Side-chain swaps in a minibinder against an Amphi-Trp domain protein

The target is an Amphi-Trp domain-containing protein from Halobacteria.

Target sequence: MTTRIERSFRGISERLVVRYLTNLGGERIAKDTVEGEDWTATFSSETVAIGPSLTLTEVTIVFEEEGESEGKDEGESGETNSDTDDSLESLVDKFAQKAMRAGG

Starting binder sequence: SLLMEVLGLLRQVPDVGAPVLIRLITNAYNEDLPDDVEDMLPFIQKALDSFSKNMPNKKYKKTIKKAIKVYKRFAKALLASKRAHQ

All structures here are computed, and every verdict on binding is a prediction drawn from a modeled interface, not a measurement.

1. Binder L21, in helix 2, packs against target L54. Rank L21I against the parent sequence (the best design so far, here the starting one): which is predicted to bind more strongly? The parent is, and it stays. I21 still touches L54, but binder E38 loses its salt bridge to target R19. Isoleucine branches closer to the backbone and may shift the fit.

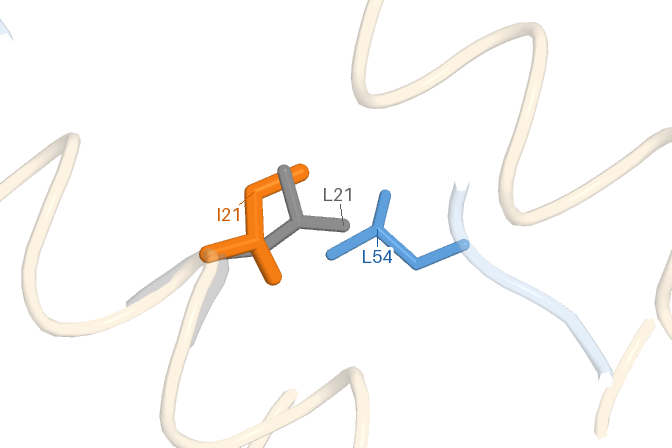
L21I beside target L54, with the old side chain gray, the new one orange and target residues blue. Dashes in these pictures mark polar contacts in a single prediction; the description keeps to bonds found in a majority of the models.

2. Binder L21 rests on target L54, and M40, in helix 3, on target L16 and A102. Does L21M+M40K push predicted affinity up or down? Down, so both swaps are dropped. M21 keeps L54, but K40 only grazes target Y20 and R101, and binder D35 loses its salt bridge to target K98. A charge probably suits this nonpolar spot poorly, though either swap could be responsible.

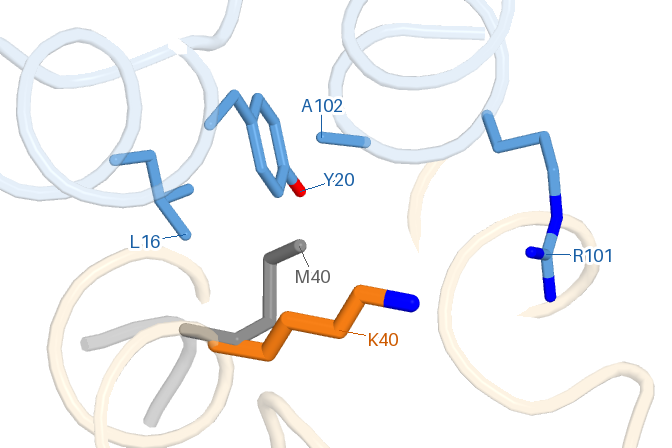
M40K with target L16, Y20, R101 and A102.

3. Binder P42, in helix 3, just brushes target R15. Is P42G expected to retain, exceed or fall short of the parent's binding? It falls short and is set aside. G42 makes no lasting contact, and binder D36 and E38 lose hold of target Y20 and R19, respectively. Flexible glycine may loosen the stretch that positions these acids.

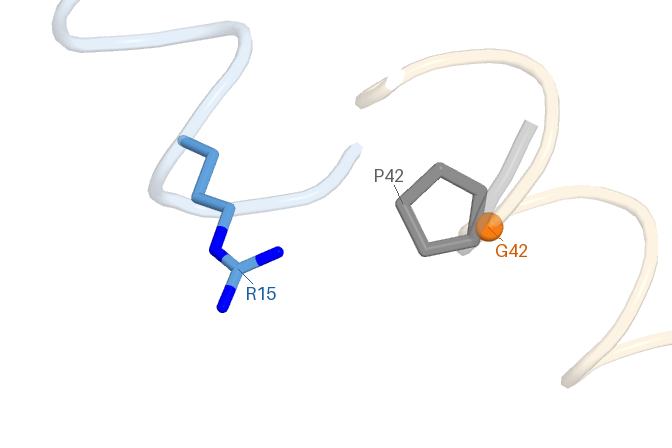
P42G near target R15.

4. Binder D39, in helix 3, packs against target R15 and L16 and forms salt bridges with R15 and R19. Does the D39Y variant retain less predicted affinity than the parent? Yes, so D39 stays. Y39 lies against all three residues but makes neither bridge, and binder D35 loses its links to target R19 and K98. The arginine pair seems to need charge more than bulk.

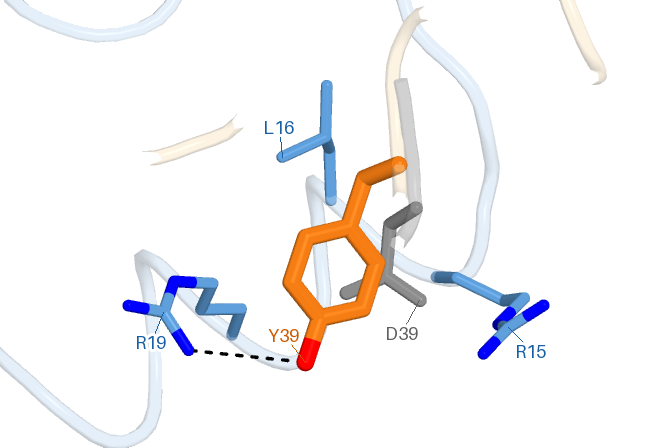
D39Y with target R15, L16 and R19.

5. In binder helix 3, P42 skims target R15 and K46 has no regular partner. In what direction, if any, would P42E+K46P move predicted binding? Downward, and the parent stands. E42 gains a salt bridge to R15 and P46 makes no stable contact, while binder D35 and D36 lose contacts with target R19. A new proline may distort the helix, but the two effects cannot be separated.

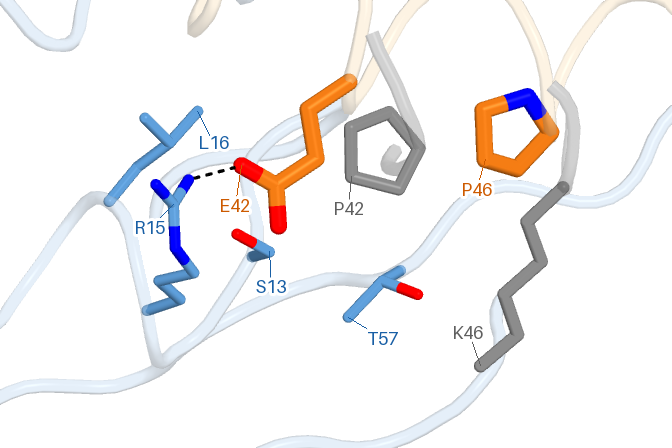
P42E+K46P with target S13, R15, L16 and T57.

6. Binder D36, in helix 3, packs against target L16, R19 and Y20 and hydrogen-bonds to Y20; binder M40 touches target L16 and A102. Which should bind more strongly in the model, D36M+M40L or the parent? The parent, by a wide margin, so it stays. M36 keeps the packing without the hydrogen bond, and L40 no longer reaches A102. A poorer fit at either position could contribute.

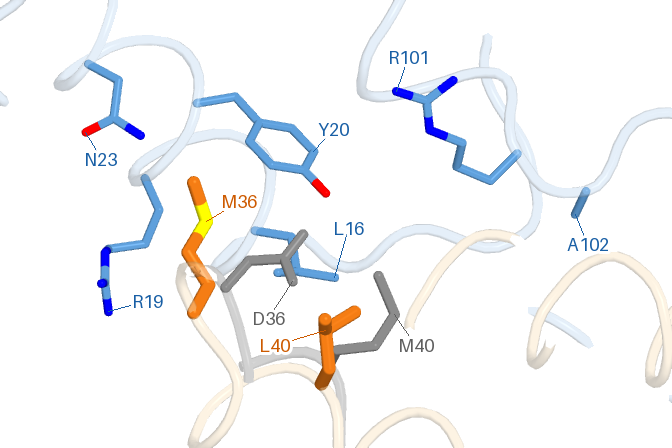
D36M+M40L with target L16, R19, Y20 and A102.

7. Binder A28, in helix 2, makes only glancing contact with target R101. Would you expect A28G to raise or lower computed affinity? It lowers it sharply and is discarded. The variant cannot be placed reliably on the target. So faint a contact does not explain this; glycine may instead destabilize the binder's helix.

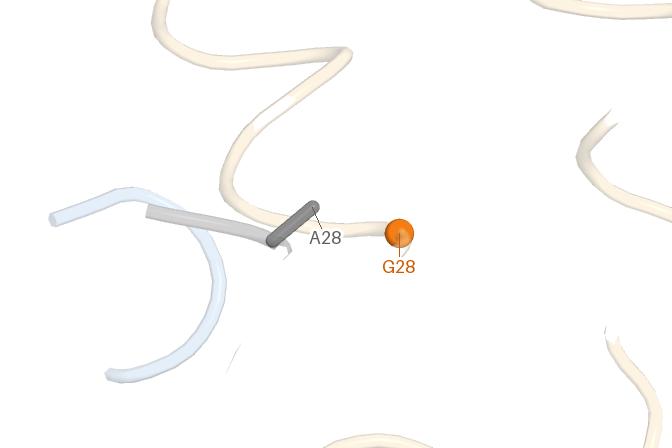
A28G, with no target residue near enough to be drawn.

8. Binder M40 sits against target L16 and A102. Determine whether M40I retains, exceeds or falls short of the parent's predicted binding. It falls short, so methionine remains. I40 leaves both partners for target R101, and binder D39 stops packing against target R15. Methionine's long, flexible, nonpolar chain seems to span L16 and A102 as lysine, leucine and isoleucine do not.

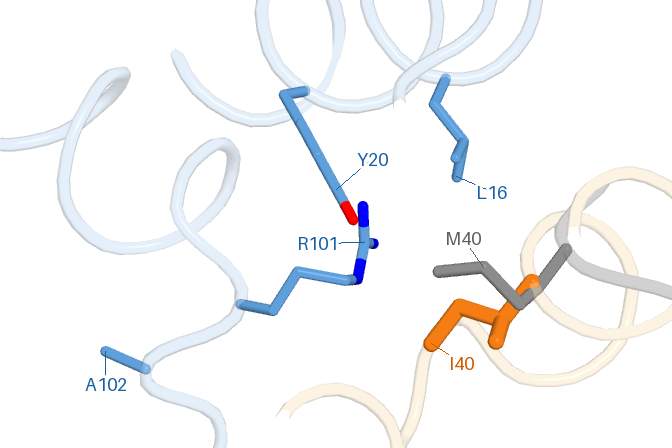
M40I with target L16, Y20, R101 and A102.

9. Binder E38, in helix 3, forms a salt bridge with target R19. Is E38K predicted to hold less affinity than the parent? Yes, far less, and it is not kept. K38 finds no steady partner. Although binder K82 is no longer close to the like-charged R19, reversing the charge at 38 probably weakens the attraction to this positive patch.

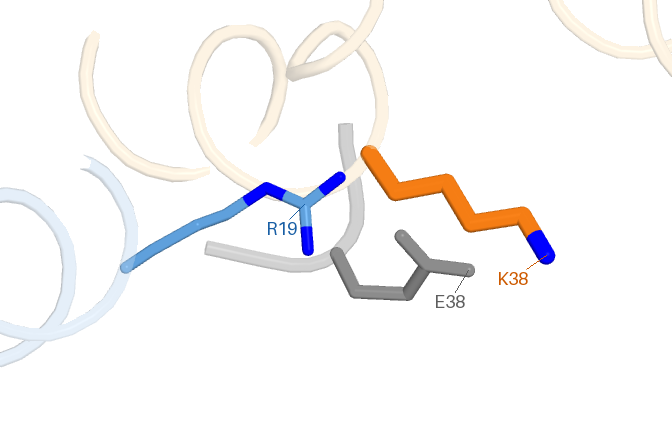
E38K near target R19.

10. Binder F43, in helix 3, packs against target G11, I12, S13 and L16. Which way, if any, would F43E move modeled binding? Upward, and this variant becomes the parent sequence. E43 still touches I12 and S13 and adds a hydrogen bond to target T57, as does binder K46. With serine and threonine nearby, the site apparently suits a polar tip better than an aromatic ring.

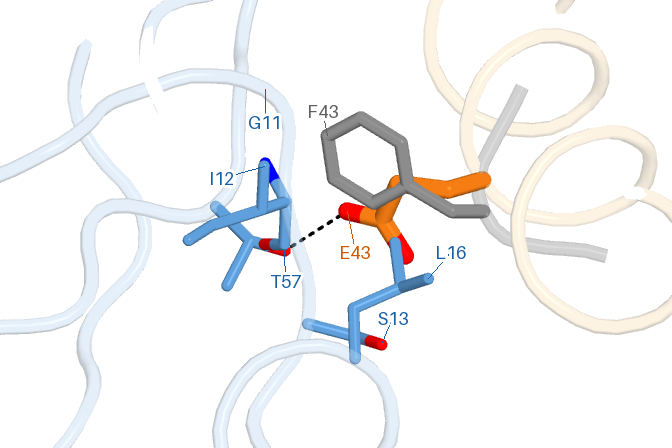
F43E with target G11, I12, S13, L16 and T57.

11. Binder V16, at the start of helix 2, lightly touches target I50, G51 and P52. Rank V16P against the parent: which is the stronger predicted binder? The parent, which is retained. P16 packs against G51 and P52, but binder L24, D35 and D36 lose contacts with target G11, R19 and L16, respectively. Despite some gains elsewhere, the rigid ring may seat the binder less well.

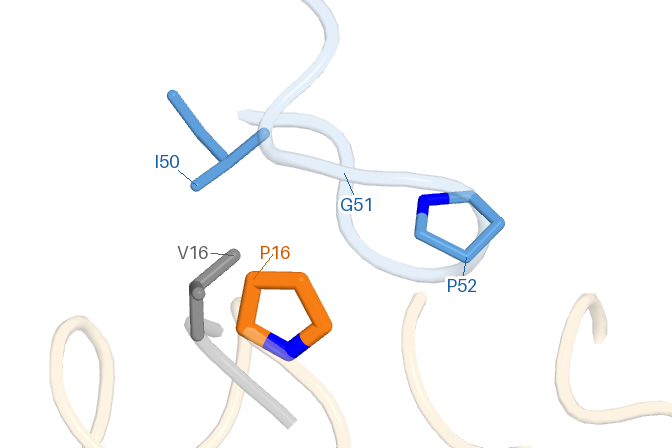
V16P with target I50, G51 and P52.

12. Binder D36 now packs against target L16, R19 and Y20, with a hydrogen bond to Y20 and a salt bridge to target R101. Does D36E send predicted affinity up or down? Down, so the parent is unchanged. E36 keeps the packing but loses both polar links. In this setting, the extra carbon seems to carry the charge past its partners.

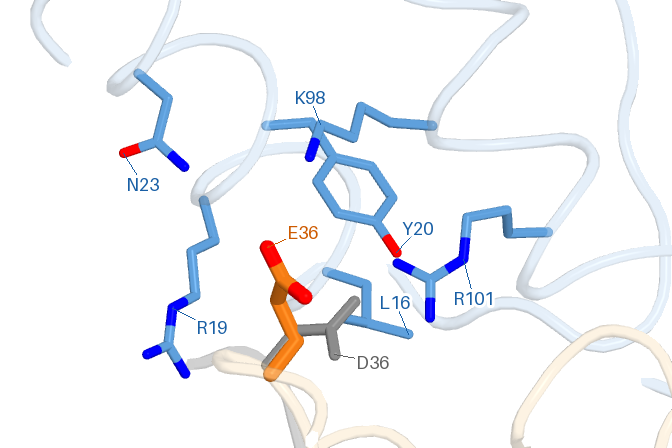
D36E with target L16, R19, Y20 and R101.

13. In binder helix 2, V20 packs against target I50 and L54, and L21 against L54. Should V20T+L21K match, exceed or fall short of the parent's modeled binding? It falls far short and is dropped. No dependable bound arrangement emerges. Both swaps put polar groups against a hydrophobic patch, a likely cause, though neither can be blamed alone.

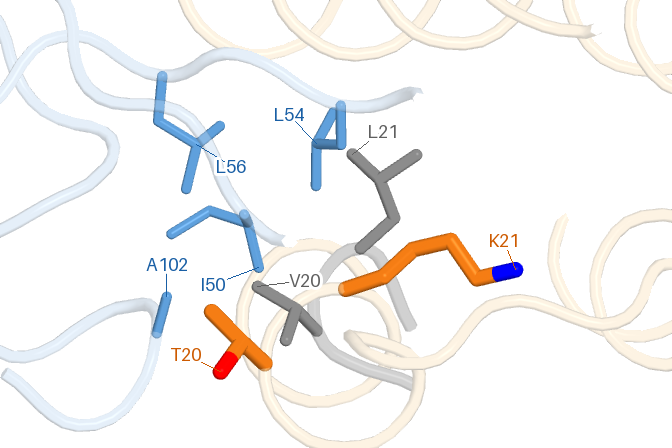
V20T+L21K overlaid on the parent's pose, with target I50, L54, L56 and A102.

14. Binder L33, in the loop before helix 3, has no consistent target contact. Does L33D retain less predicted affinity than the parent? No, it holds more and becomes the parent sequence. D33 forms a salt bridge with target R19, as does binder D36, which lets go of target Y20. Binder N27 gains a hydrogen bond to the backbone of target A102. Extra negative charge near R19 plausibly drives the improvement.

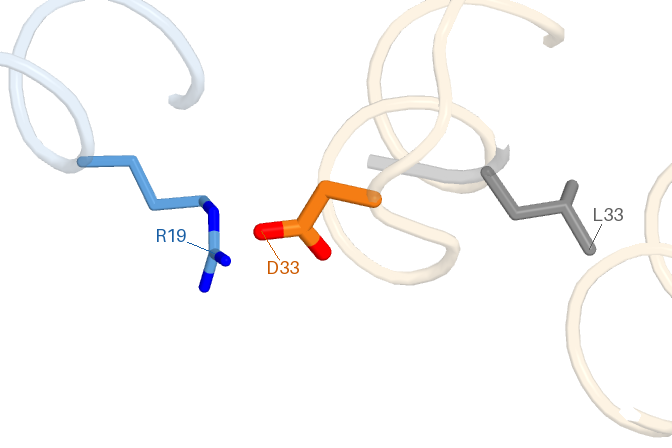
L33D beside target R19.

15. Binder G17, in helix 2, only grazes target L54. In what direction, if any, is G17M predicted to move binding? Steeply downward, so glycine stays. M17 packs against target I50 and L54, but binder L24 loses target G11 and binder N27 loses target A102. The added bulk may wedge the rest of helix 2 away.

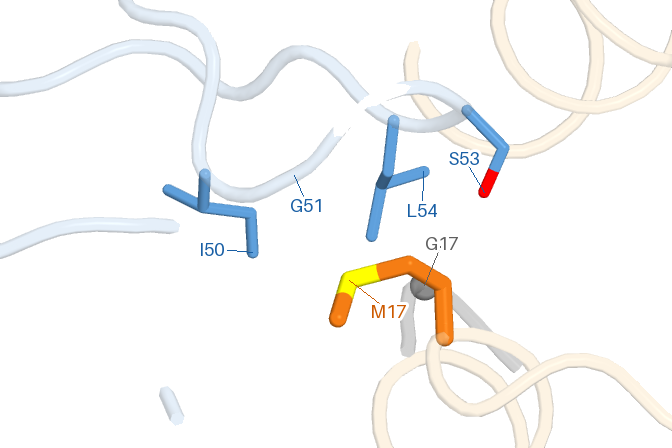
G17M with target I50, G51, S53 and L54.

16. In the binder's loops, D15 hydrogen-bonds to target S53 and M55 brushes the same residue. Which ranks higher for predicted binding, D15S+M55L or the parent? The parent, and it carries on. S15 and L55 merely skim S53, and binder N54 loses its hydrogen bond to that residue's backbone. The thinner polar network probably matters, though the swaps are not tested separately.

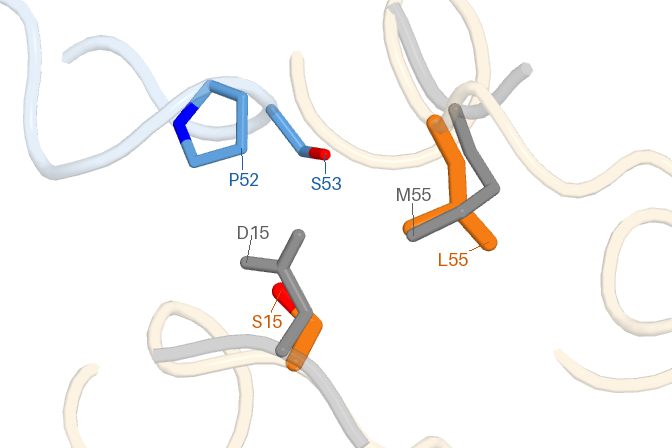
D15S+M55L with target P52 and S53.

17. Binder D36 now touches target L16 and forms salt bridges with target R19 and K98. Would D36W push computed affinity up or down? Far down, and it is set aside. The model finds no convincing way to dock the variant. Tryptophan removes the charge and, perhaps more importantly, may be too large for the space.

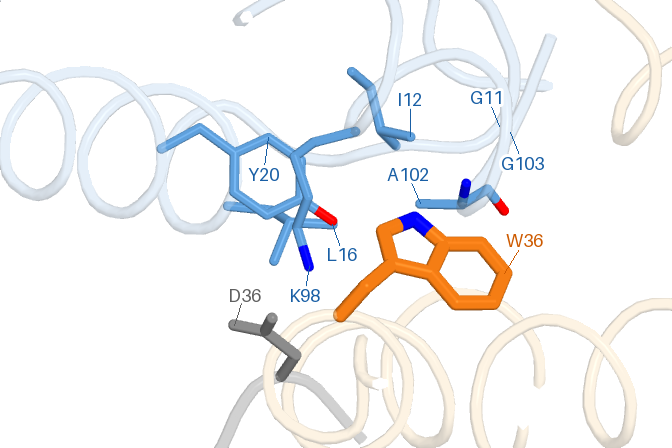
D36W overlaid on the parent's pose, with target L16, Y20, K98 and A102.

18. Binder D36 contacts target L16, R19 and K98, while binder E38 by now has no steady partner. Is D36E+E38D predicted to retain, exceed or fall short of the parent's binding? It exceeds it and becomes the parent sequence. E36 packs against target R19 and Y20, hydrogen-bonds to N23 and keeps the K98 bridge, while D38 makes a backbone hydrogen bond with target R15. Since D36E alone loses in trial 12, the gain may depend on D38, on the D33 added since, or on both.

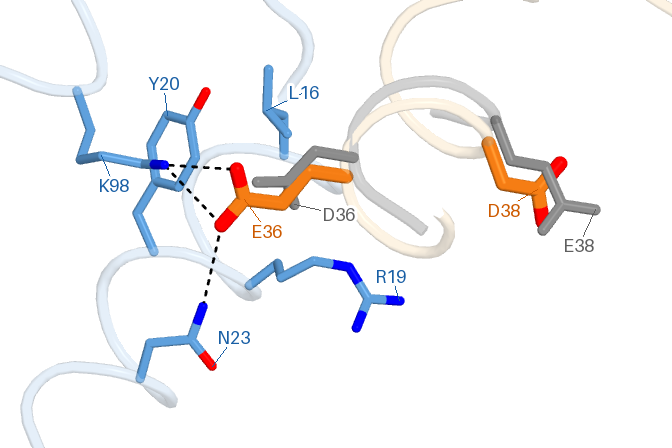
D36E+E38D with target L16, R19, Y20, N23 and K98.

19. Binder E36 packs against target R19 and Y20 and makes polar links to target N23 and K98. Does E36A keep less predicted affinity than the parent? No, it keeps about the same, and the parent stays. A36 only grazes target L16, R19 and Y20, and binder D38 loses its bond to target R15. The lost contacts do not explain the tie, but it suggests that E36's links add little here, perhaps because other acids are nearby.

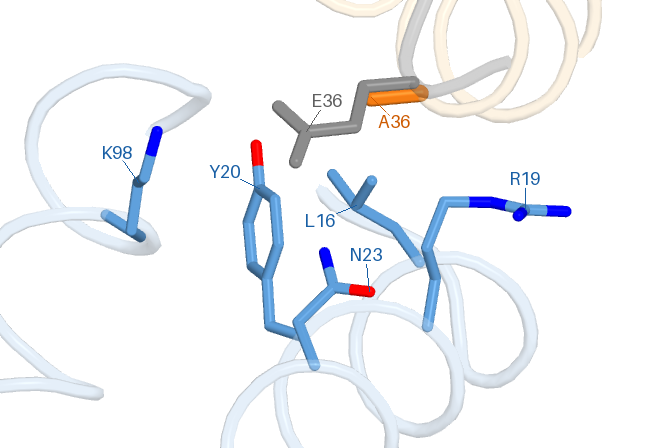
E36A with target L16, R19, Y20, N23 and K98.

The best design comes from trial 18 and carries L33D+D36E+E38D+F43E. It is predicted to bind far more strongly than the starting binder, and its interface is modeled with confidence.

Final binder sequence: SLLMEVLGLLRQVPDVGAPVLIRLITNAYNEDDPDEVDDMLPEIQKALDSFSKNMPNKKYKKTIKKAIKVYKRFAKALLASKRAHQ

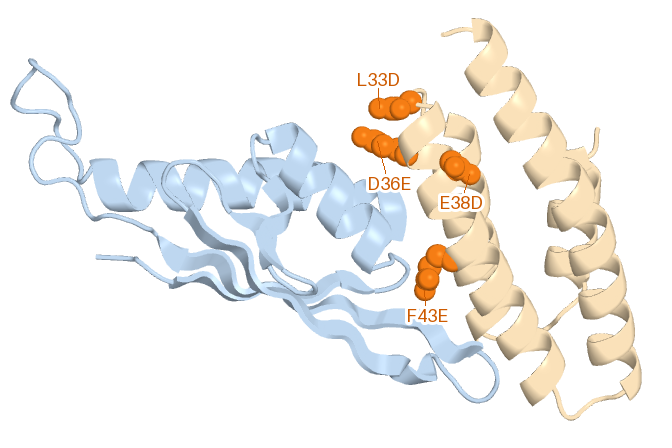
The final complex, with the target pale blue, the binder pale orange and the side chains that differ from the start as orange spheres.

Against this target, the predictions favor an acidic binder surface facing R15, R19 and K98. Binder D39 pairs with both arginines, supported in the final model by D35 at R19 and by E31 and E36 at K98. Aspartate at binder 33 is also favored, although its salt bridge does not persist in that model. Binder 38 does better acidic than basic. Binder 36 can be acidic or, in the final setting, as small as alanine, but tryptophan is disfavored.

The predictions also favor closely fitted nonpolar contacts: binder V20 and L21 on target L54, and binder M40 across target L16 and A102. Polar groups suit the neighboring sites, with binder E43 and K46 at target T57, and binder D15 and N54 at target S53. Binder L24, N27, S50 and F51 complete much of the modeled interface but are never swapped.

The changes to avoid, by these predictions, are bulk at binder 17, glycine at 28 or 42, proline at 16, lysine at 38, tyrosine at 39, and polar replacements of 20 and 21 together.